# Designing a minibinder for an Actinomycetota thioesterase-like protein

The target is a fluoroacetyl-CoA-specific thioesterase-like domain-containing protein from Actinomycetota.

Target sequence: MTITVGLKASIDLTVSENDTAIALRSGEVPVLGTPRLASLFEEASVAAISNHLESGYTSVGMRIHLDHFAPSGVGTTITATAEVQEVDGRRITFRAQAKCIDNCNTNETVIGSAIIIRVLVDTERFLQRVD

Starting binder sequence: QAALRKPKTPEEAFRFFLALLNDPEFRKEFKRAGAEVDANPELSNEKFSFDSGGPLLTFDDMAALAKELFGAKDFASHEEFVDFAIEVVDEENQ

Backbone model:
Amino acid sequence: MTITVGLKASIDLTVSENDTAIALRSGEVPVLGTPRLASLFEEASVAAISNHLESGYTSVGMRIHLDHFAPSGVGTTITATAEVQEVDGRRITFRAQAKCIDNCNTNETVIGSAIIIRVLVDTERFLQRVD
Amino acid sequence: QAALRKPKTPEEAFRFFLALLNDPEFRKEFKRAGAEVDANPELSNEKFSFDSGGPLLTFDDMAALAKELFGAKDFASHEEFVDFAIEVVDEENQ
Repeated sequence: MTITVGLKASIDLTVSENDTAIALRSGEVPVLGTPRLASLFEEASVAAISNHLESGYTSVGMRIHLDHFAPSGVGTTITATAEVQEVDGRRITFRAQAKCIDNCNTNETVIGSAIIIRVLVDTERFLQRVD
Repeated sequence: QAALRKPKTPEEAFRFFLALLNDPEFRKEFKRAGAEVDANPELSNEKFSFDSGGPLLTFDDMAALAKELFGAKDFASHEEFVDFAIEVVDEENQ
């Protein structure tokens, strides 16, 4: 299996009270917390490459540059899409964007974007060291 | 079991990160990241999730935790912090 530029996936999230800045202790407003948006982008990046990993390998998140443009209230549905933009050895770079697709609170449909770096690691060796 | 637990605090997230430095591919890429941030300080605002599901950390967050947990002094560069973190991991492994 080979990871190539252009691989992509989308993950939907309907914002719940557990996803808010209040619940995540990242703010005092009942809207989608930035840490949850970050994890949503990482979920999409994992999904983009999960079926293309070599046997015995997985990816781990290393770095994220995140822009969170617009608030999303409880009940808003967001789609995050991540696409492989660069492959440099074991380093995989993704470009990601989140869009509101239902119950949107603003005129803006794009609510965030990210650049994500994930690193391919040997699964067995990695799990031995993390534990 | 421990690898599956979500860190709840910045300290737990940092210790999760240190465990990742045992992997040679992750270590290599993190050393590269330190050099990249030293060359372009705007990258210092980037955050590291480590797939932990827990708190996001910047380089500065991790440096502050290294001072608190291991008695480290101020680092002159991001590369110096990365070298320190690797030394901590290597010493724990003998």

All structures and binding effects described here come from computation, not from measurement.

## The binder's two helices

Q: Binder Glu25, early in helix 2, rests against target Arg90. What does p.Glu25Gly do?

A: Predicted binding is weaker, and the starting design remains the running best. Gly25 only grazes target Arg90 and Val119. Binder Asp23 gains a salt bridge to Arg90 but leaves target Phe126, and in this design the exchange apparently does not make up for the missing side chain.

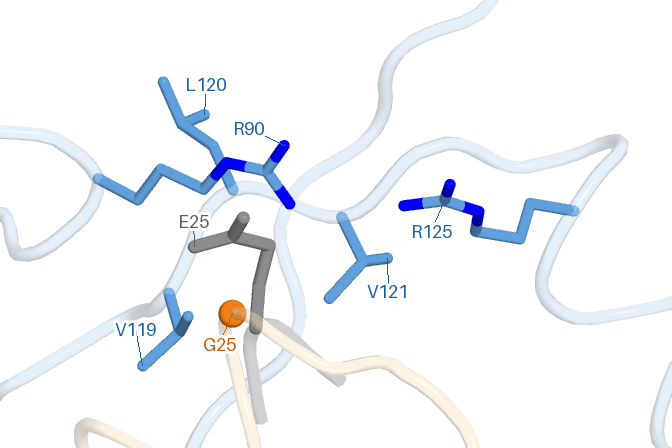
Binder p.Glu25Gly near target Arg90 and Val119, with the old side chain in gray, the new residue in orange and target residues in blue. Dashes in these pictures mark polar contacts in a single prediction; a bond that most other predictions lack is treated as absent in the text.

Q: Binder Ala19, in helix 1, brushes target Arg129 and Val130. How does p.Ala19Gln fare?

A: It is predicted to be neutral and is not kept. Gln19 makes only glancing contact with Arg129, so the longer polar side chain seems to find no useful partner at this edge of the interface.

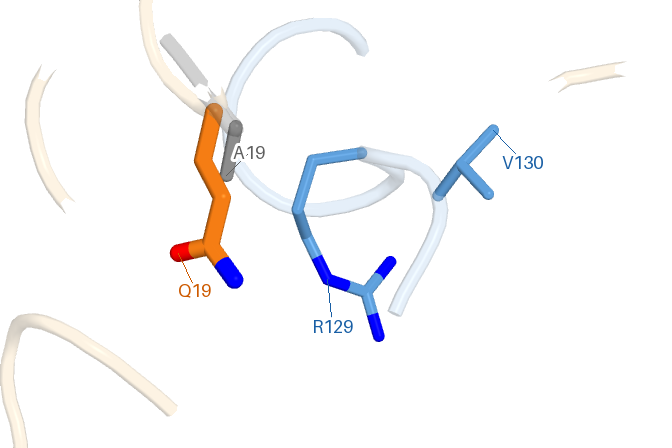
Binder p.Ala19Gln beside target Arg129 and Val130.

Q: Binder Arg32, in helix 2, forms a salt bridge with target Asp88 and lies against target Arg91 despite their like charges. What follows from p.Arg32Lys?

A: Computed binding goes down, so Arg32 stays. Lysine keeps the positive charge but loses the salt bridge and hardly meets Arg91. Arginine's longer reach and flat guanidinium group probably let it pair with the aspartate while lying against another arginine.

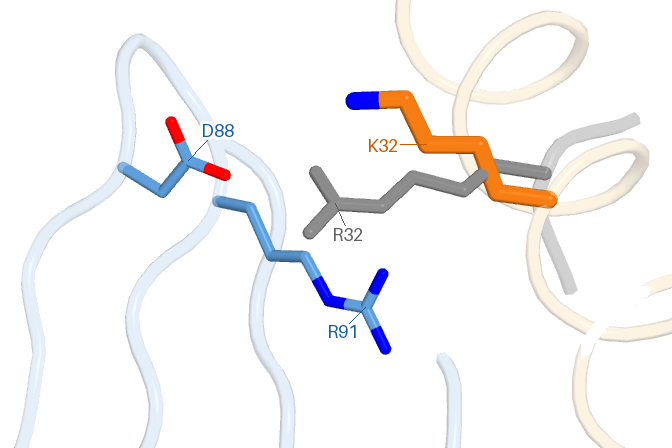
Binder p.Arg32Lys with target Asp88 and Arg91.

Q: Binder Ala33, in helix 2, is in faint contact with target Met62, Arg63 and Arg91. What is the effect of p.Ala33Ser?

A: The modelled interaction gets stronger, and this variant becomes the running best. Ser33 hydrogen-bonds to Arg63, while binder Glu29 gains a backbone hydrogen bond with Arg91 and leaves Met62. The likely benefit is a hydroxyl that engages the arginine while adding little bulk.

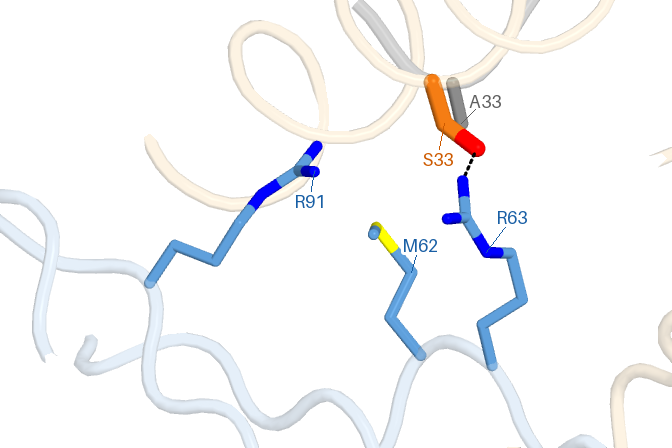
Binder p.Ala33Ser among target Met62, Arg63 and Arg91.

Q: Binder Glu29, in helix 2, holds target Arg91 through a salt bridge and that backbone hydrogen bond, and also touches target Val119. What happens with p.Glu29Trp?

A: The variant ranks much lower and is dropped. It cannot be placed reliably on the target, so there are no new contacts to interpret. Plausibly, a bulky, uncharged indole fits poorly where a flexible acid met an arginine.

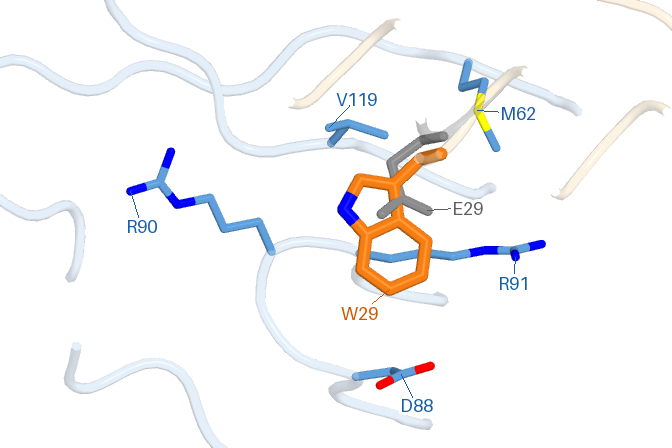
Binder p.Glu29Trp with target Met62, Asp88, Arg90, Arg91 and Val119.

## The binder's loops and the start of helix 2

Q: Binder Gly54, in the loop after the strand, just skims target Pro35. How does p.Gly54Tyr compare with the running best?

A: Predicted binding is weaker, and glycine stays. Tyr54 finds no lasting partner on the target, and binder Glu29 loses its backbone hydrogen bond with target Arg91. The local contacts explain little, though the loop may need glycine's flexibility.

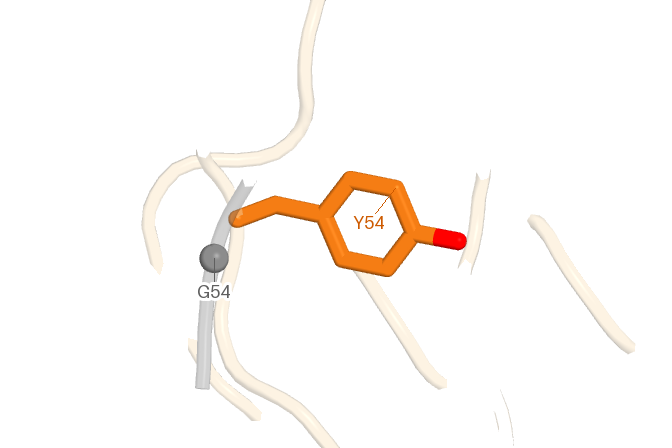
Binder p.Gly54Tyr, with no target residue near enough to be drawn.

Q: In the running best, binder Glu25 both touches target Arg90 and forms a salt bridge with it. What does p.Glu25Pro do?

A: It is predicted to be deleterious and is set aside. Pro25 still meets Arg90 but cannot pair with its charge, and binder Pro24 loses contact with target Arg125. A second consecutive proline may restrict how the start of the helix settles.

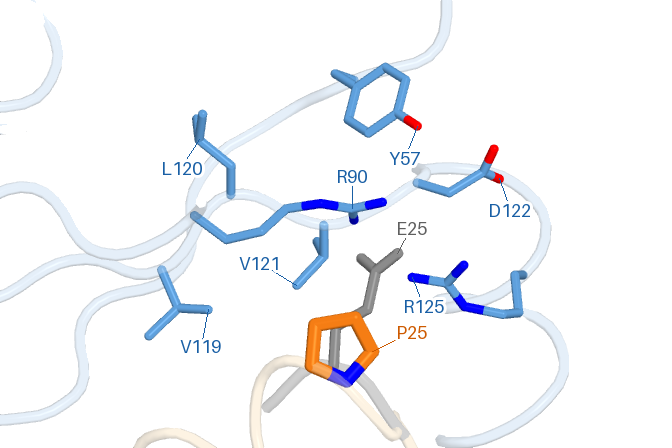
Binder p.Glu25Pro near target Arg90, Val119, Val121 and Arg125.

Q: Binder Glu46, in the loop before the strand, touches target Arg63 and His65 and forms a salt bridge with Arg63. What comes of p.Glu46Asp?

A: Computed binding goes up, and Asp46 joins Ser33 in the running best. The aspartate keeps the salt bridge, adds a hydrogen bond to His65 and also contacts target Ile64. Being one methylene shorter, it probably holds its carboxylate where both polar partners can use it.

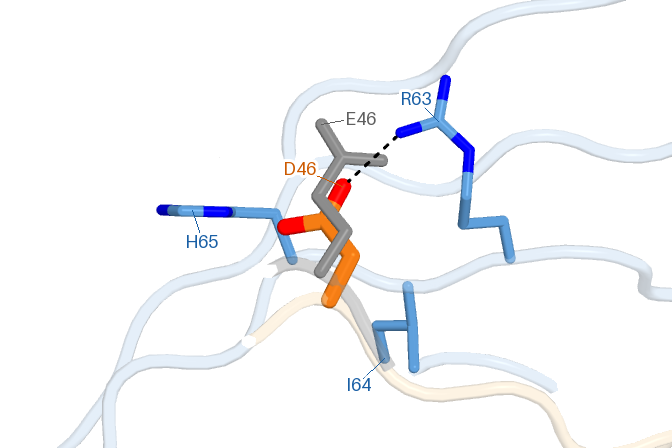
Binder p.Glu46Asp against target Arg63, Ile64 and His65.

Q: With Ser33 and Asp46 in the binder, its Glu25 lies against target Arg90. What does p.Glu25Gly do in this setting?

A: This time it is predicted to be beneficial, and Gly25 is carried forward. Glycine makes little contact with Arg90, but the binder settles differently. Its Leu4 reaches target Leu127 and its Leu20 meets target Val60 and Val121, while its Asn22 gives up hydrogen bonding to target Arg129.

The gain probably comes from this more hydrophobic seating. The same substitution ranked lower in the starting design, so its effect appears to depend on the rest of the binder.

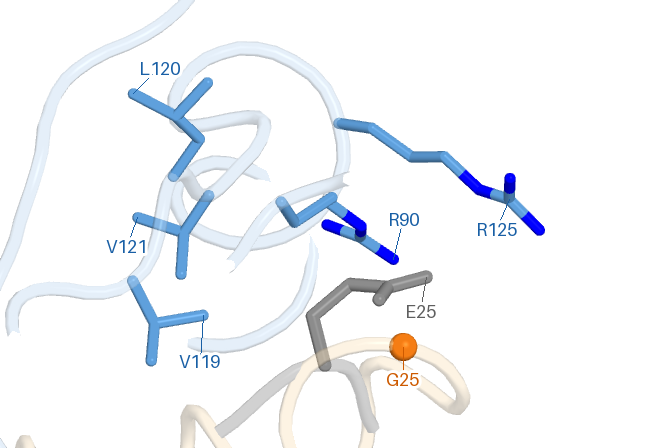
Binder p.Glu25Gly near target Arg90, Val119 and Val121.

## The binder's strand and the loop between its helices

Q: Binder Ser49, in the strand, shares a backbone hydrogen bond with target Met62. What is the result of p.Ser49Tyr?

A: The modelled interaction gets much weaker, so serine is retained. Tyr49 preserves the backbone bond, but binder Leu20 leaves target Val60 and Val121, and binder Phe30 leaves Met62. The large ring may disturb the seating of the helices even though the strand stays paired.

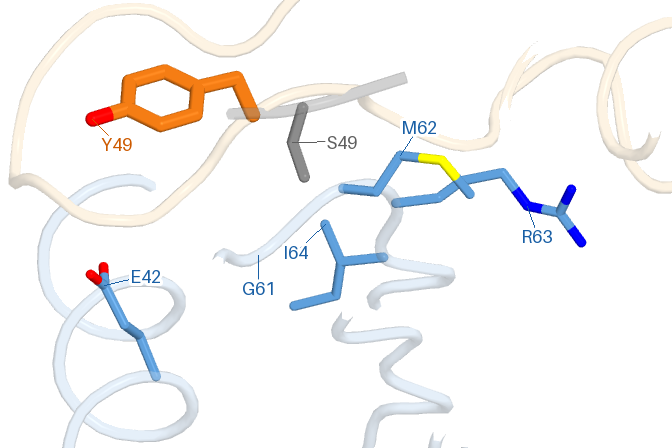
Binder p.Ser49Tyr with target Glu42, Gly61, Met62, Arg63 and Ile64.

Q: Binder Asp23, between the helices, forms a salt bridge with target Arg90 and touches target Phe126. How does p.Asp23Glu fare?

A: Predicted binding is far weaker, and the variant is dropped. The binder changes position, and Glu23 lies against target Leu24, Pro35, Arg36 and Ser39, hydrogen-bonding to the serine. Since the charge is unchanged, side-chain length seems to matter here.

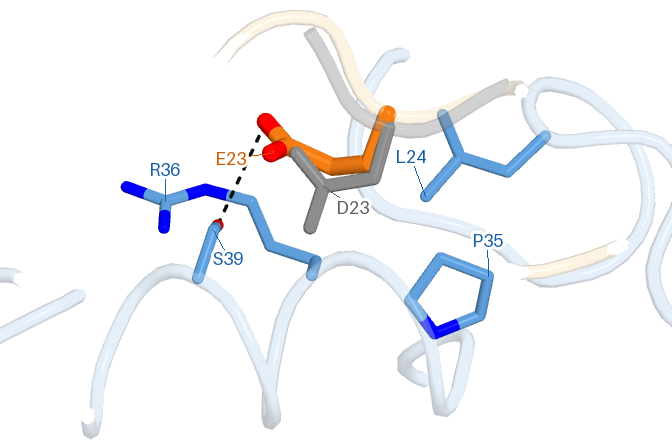
Binder p.Asp23Glu near target Leu24, Pro35, Arg36 and Ser39, with the old binder overlaid on the new pose.

Q: What if the same binder Asp23, next to target Arg90 and Phe126, undergoes p.Asp23Val?

A: This variant also ranks far lower, and Asp23 stays. The binder docks in another way, with Val23 against target Leu24, Pro35 and Arg36. Valine is short but uncharged, whereas glutamate is charged but longer, which suggests that the earlier arrangement needs both of aspartate's properties.

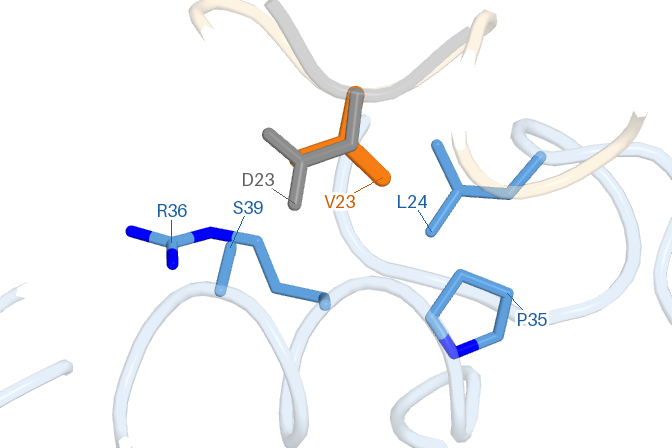
Binder p.Asp23Val near target Leu24, Pro35, Arg36 and Ser39, with the old binder overlaid on the new pose.

## Around target Val60 and Arg90

Q: Binder Phe26, in helix 2, covers target Val60, Met62, Val119 and Val121. What does p.Phe26Met change?

A: Computed binding goes down, leaving the running best as it is. Met26 keeps Met62 and Val119 and reaches target Phe126, but loses Val60 and Val121. Binder Leu4 and Leu20 lose their hydrophobic contacts too. A broad, rigid ring probably fills this patch better than a slender, flexible chain.

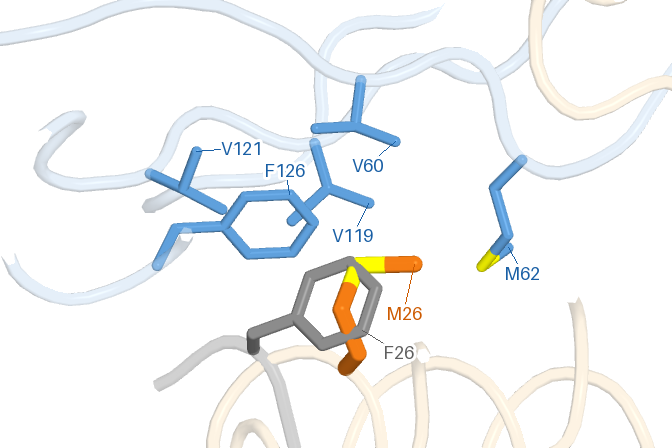
Binder p.Phe26Met over target Val60, Met62, Val119, Val121 and Phe126.

Q: Binder Phe50, in the strand, leans on target Val60. What is the effect of p.Phe50Lys?

A: The substitution is predicted to be deleterious and is not kept. Lys50 has no consistent contact with the target. The binder shifts, its Leu20 leaves target Val60 and Val121, and its Asp23 trades target Arg90 for Arg129. A charged side chain is likely a poor replacement for the ring in the nonpolar cluster around Val60.

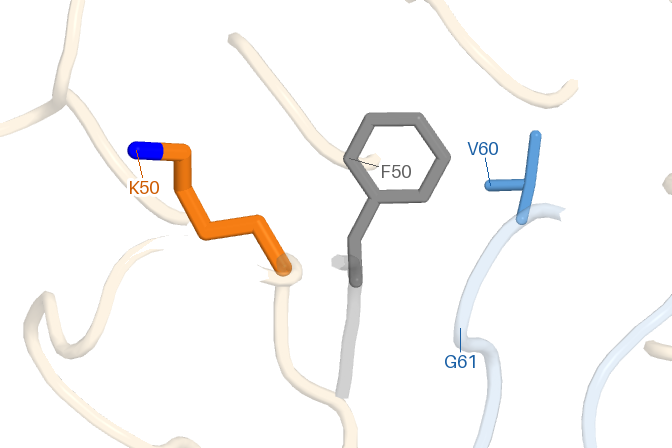
Binder p.Phe50Lys beside target Val60 and Gly61.

Q: Binder Gly25 comes just within reach of target Arg90. What happens with p.Gly25Val?

A: The modelled interaction gets much weaker, so Gly25 remains. Val25 makes fuller contact with Arg90, but binder Asn45 leaves target His65 and binder Leu56 leaves target Ser39. The branched side chain may tilt the binder enough to loosen these distant contacts, though they do not clearly account for so large a loss.

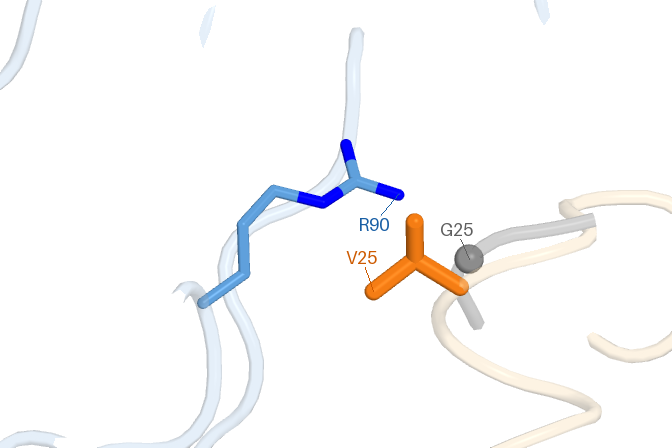
Binder p.Gly25Val next to target Arg90.

Q: Starting again from binder Gly25 and its slight contact with target Arg90, how does p.Gly25Tyr compare?

A: It ranks lower and is discarded. Tyr25 lies against Arg90 and hydrogen-bonds to it, but the binder moves, pulling its Leu4 off target Leu127 and its Leu20 off target Val60 and Val121. These are the contacts that arrived with glycine, and they appear to be worth more than the local gain.

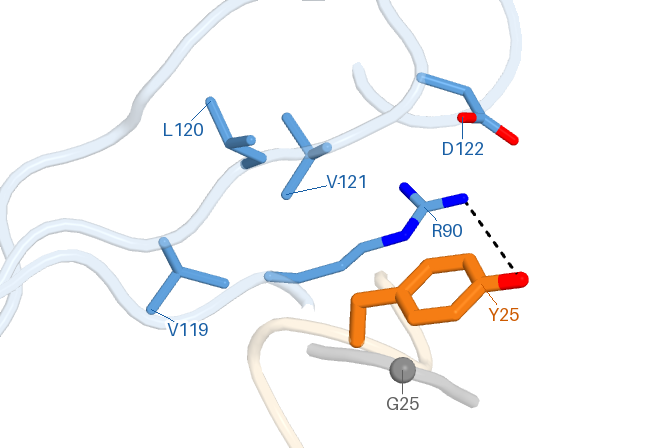
Binder p.Gly25Tyr with target Arg90, Val119 and Val121.

## Around target Arg63

Q: Binder Glu36, in helix 2, forms salt bridges with target Arg63 and Arg91. What follows from p.Glu36Lys?

A: Computed binding goes down sharply, and Glu36 stays. No dependable arrangement of the complex emerges. Lysine removes the negative charge that paired with both arginines and probably adds repulsion as well.

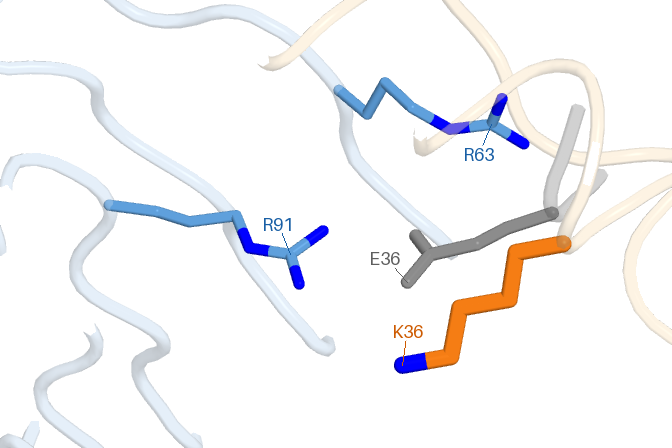
Binder p.Glu36Lys with target Arg63 and Arg91.

Q: Binder Asp46 forms a salt bridge with target Arg63 and a hydrogen bond with target His65. What does p.Asp46Leu do?

A: Predicted binding is much weaker, and the variant is not carried forward. Leu46 still touches both residues but makes neither polar interaction, and binder Val37 and Asn45 lose Arg63 and His65, respectively. Leucine resembles aspartate in shape, so the carboxylate is probably what this site rewards.

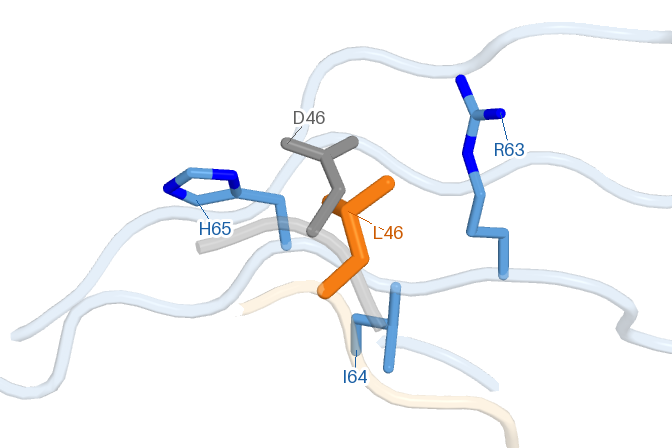
Binder p.Asp46Leu against target Arg63, Ile64 and His65.

Q: Binder Glu36 pairs with both target Arg63 and Arg91. What is the result of p.Glu36Gln?

A: The variant ranks far lower, and the running best is unchanged. Gln36 hydrogen-bonds to Arg63, but the salt bridges are gone. Glutamine is nearly the same size and shape as glutamate, so this result, like the one for lysine, points to a need for negative charge.

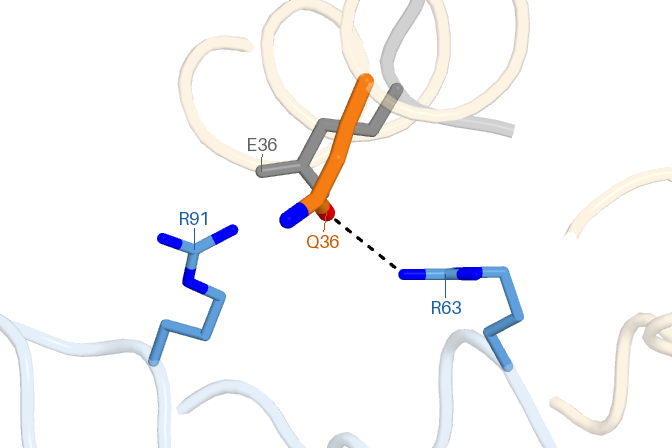
Binder p.Glu36Gln with target Arg63 and Arg91.

## The whole interface

The best design overall carries p.Glu25Gly, p.Ala33Ser and p.Glu46Asp. It ranks far higher than the starting design, and its interface is predicted with confidence.

Final binder sequence: QAALRKPKTPEEAFRFFLALLNDPGFRKEFKRSGAEVDANPELSNDKFSFDSGGPLLTFDDMAALAKELFGAKDFASHEEFVDFAIEVVDEENQ

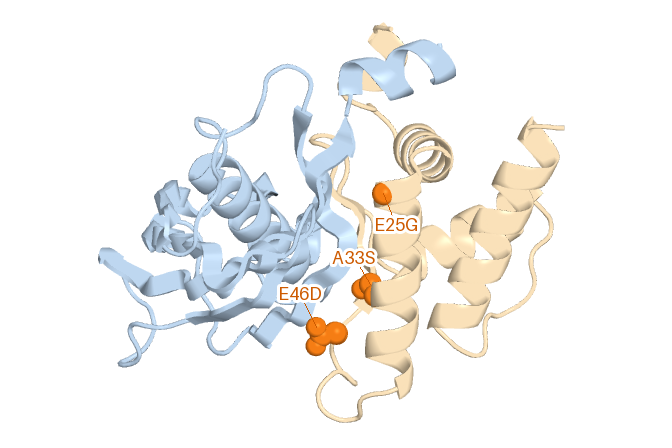
The whole final complex, with the target in pale blue, the binder in pale orange and the side chains that differ from the start as orange spheres.

## What this target wants from a binder

The predictions favor well-placed acids facing the target's arginines. Binder position 36 needs a negative charge for target Arg63 and Arg91. Aspartate does best among the residues tried at 46, beside target Arg63 and His65, and at 23, beside target Arg90. Binder Ser33 adds a small hydrogen-bonding partner for Arg63, while binder Arg32 suits target Asp88 better than lysine does.

They also favor covering the target's nonpolar patch of Val60, Met62, Val119 and Val121 with binder Phe26 and Phe50, supported by Leu20, Glu29 and Phe30. Alongside it, the backbone of binder Lys47, Ser49 and Asp51 pairs with target Ile64, Met62 and Gly61. Once Ser33 and Asp46 are present, glycine is preferred at binder position 25, apparently because it lets the hydrophobic contacts form.

The changes to avoid are large aromatic side chains at binder positions 29, 49 and 54, valine or tyrosine in place of Gly25, and loss of the acid at 23, 36 or 46. Even a swap that keeps the charge deserves care, since length and shape alter predicted binding at positions 23, 32 and 46.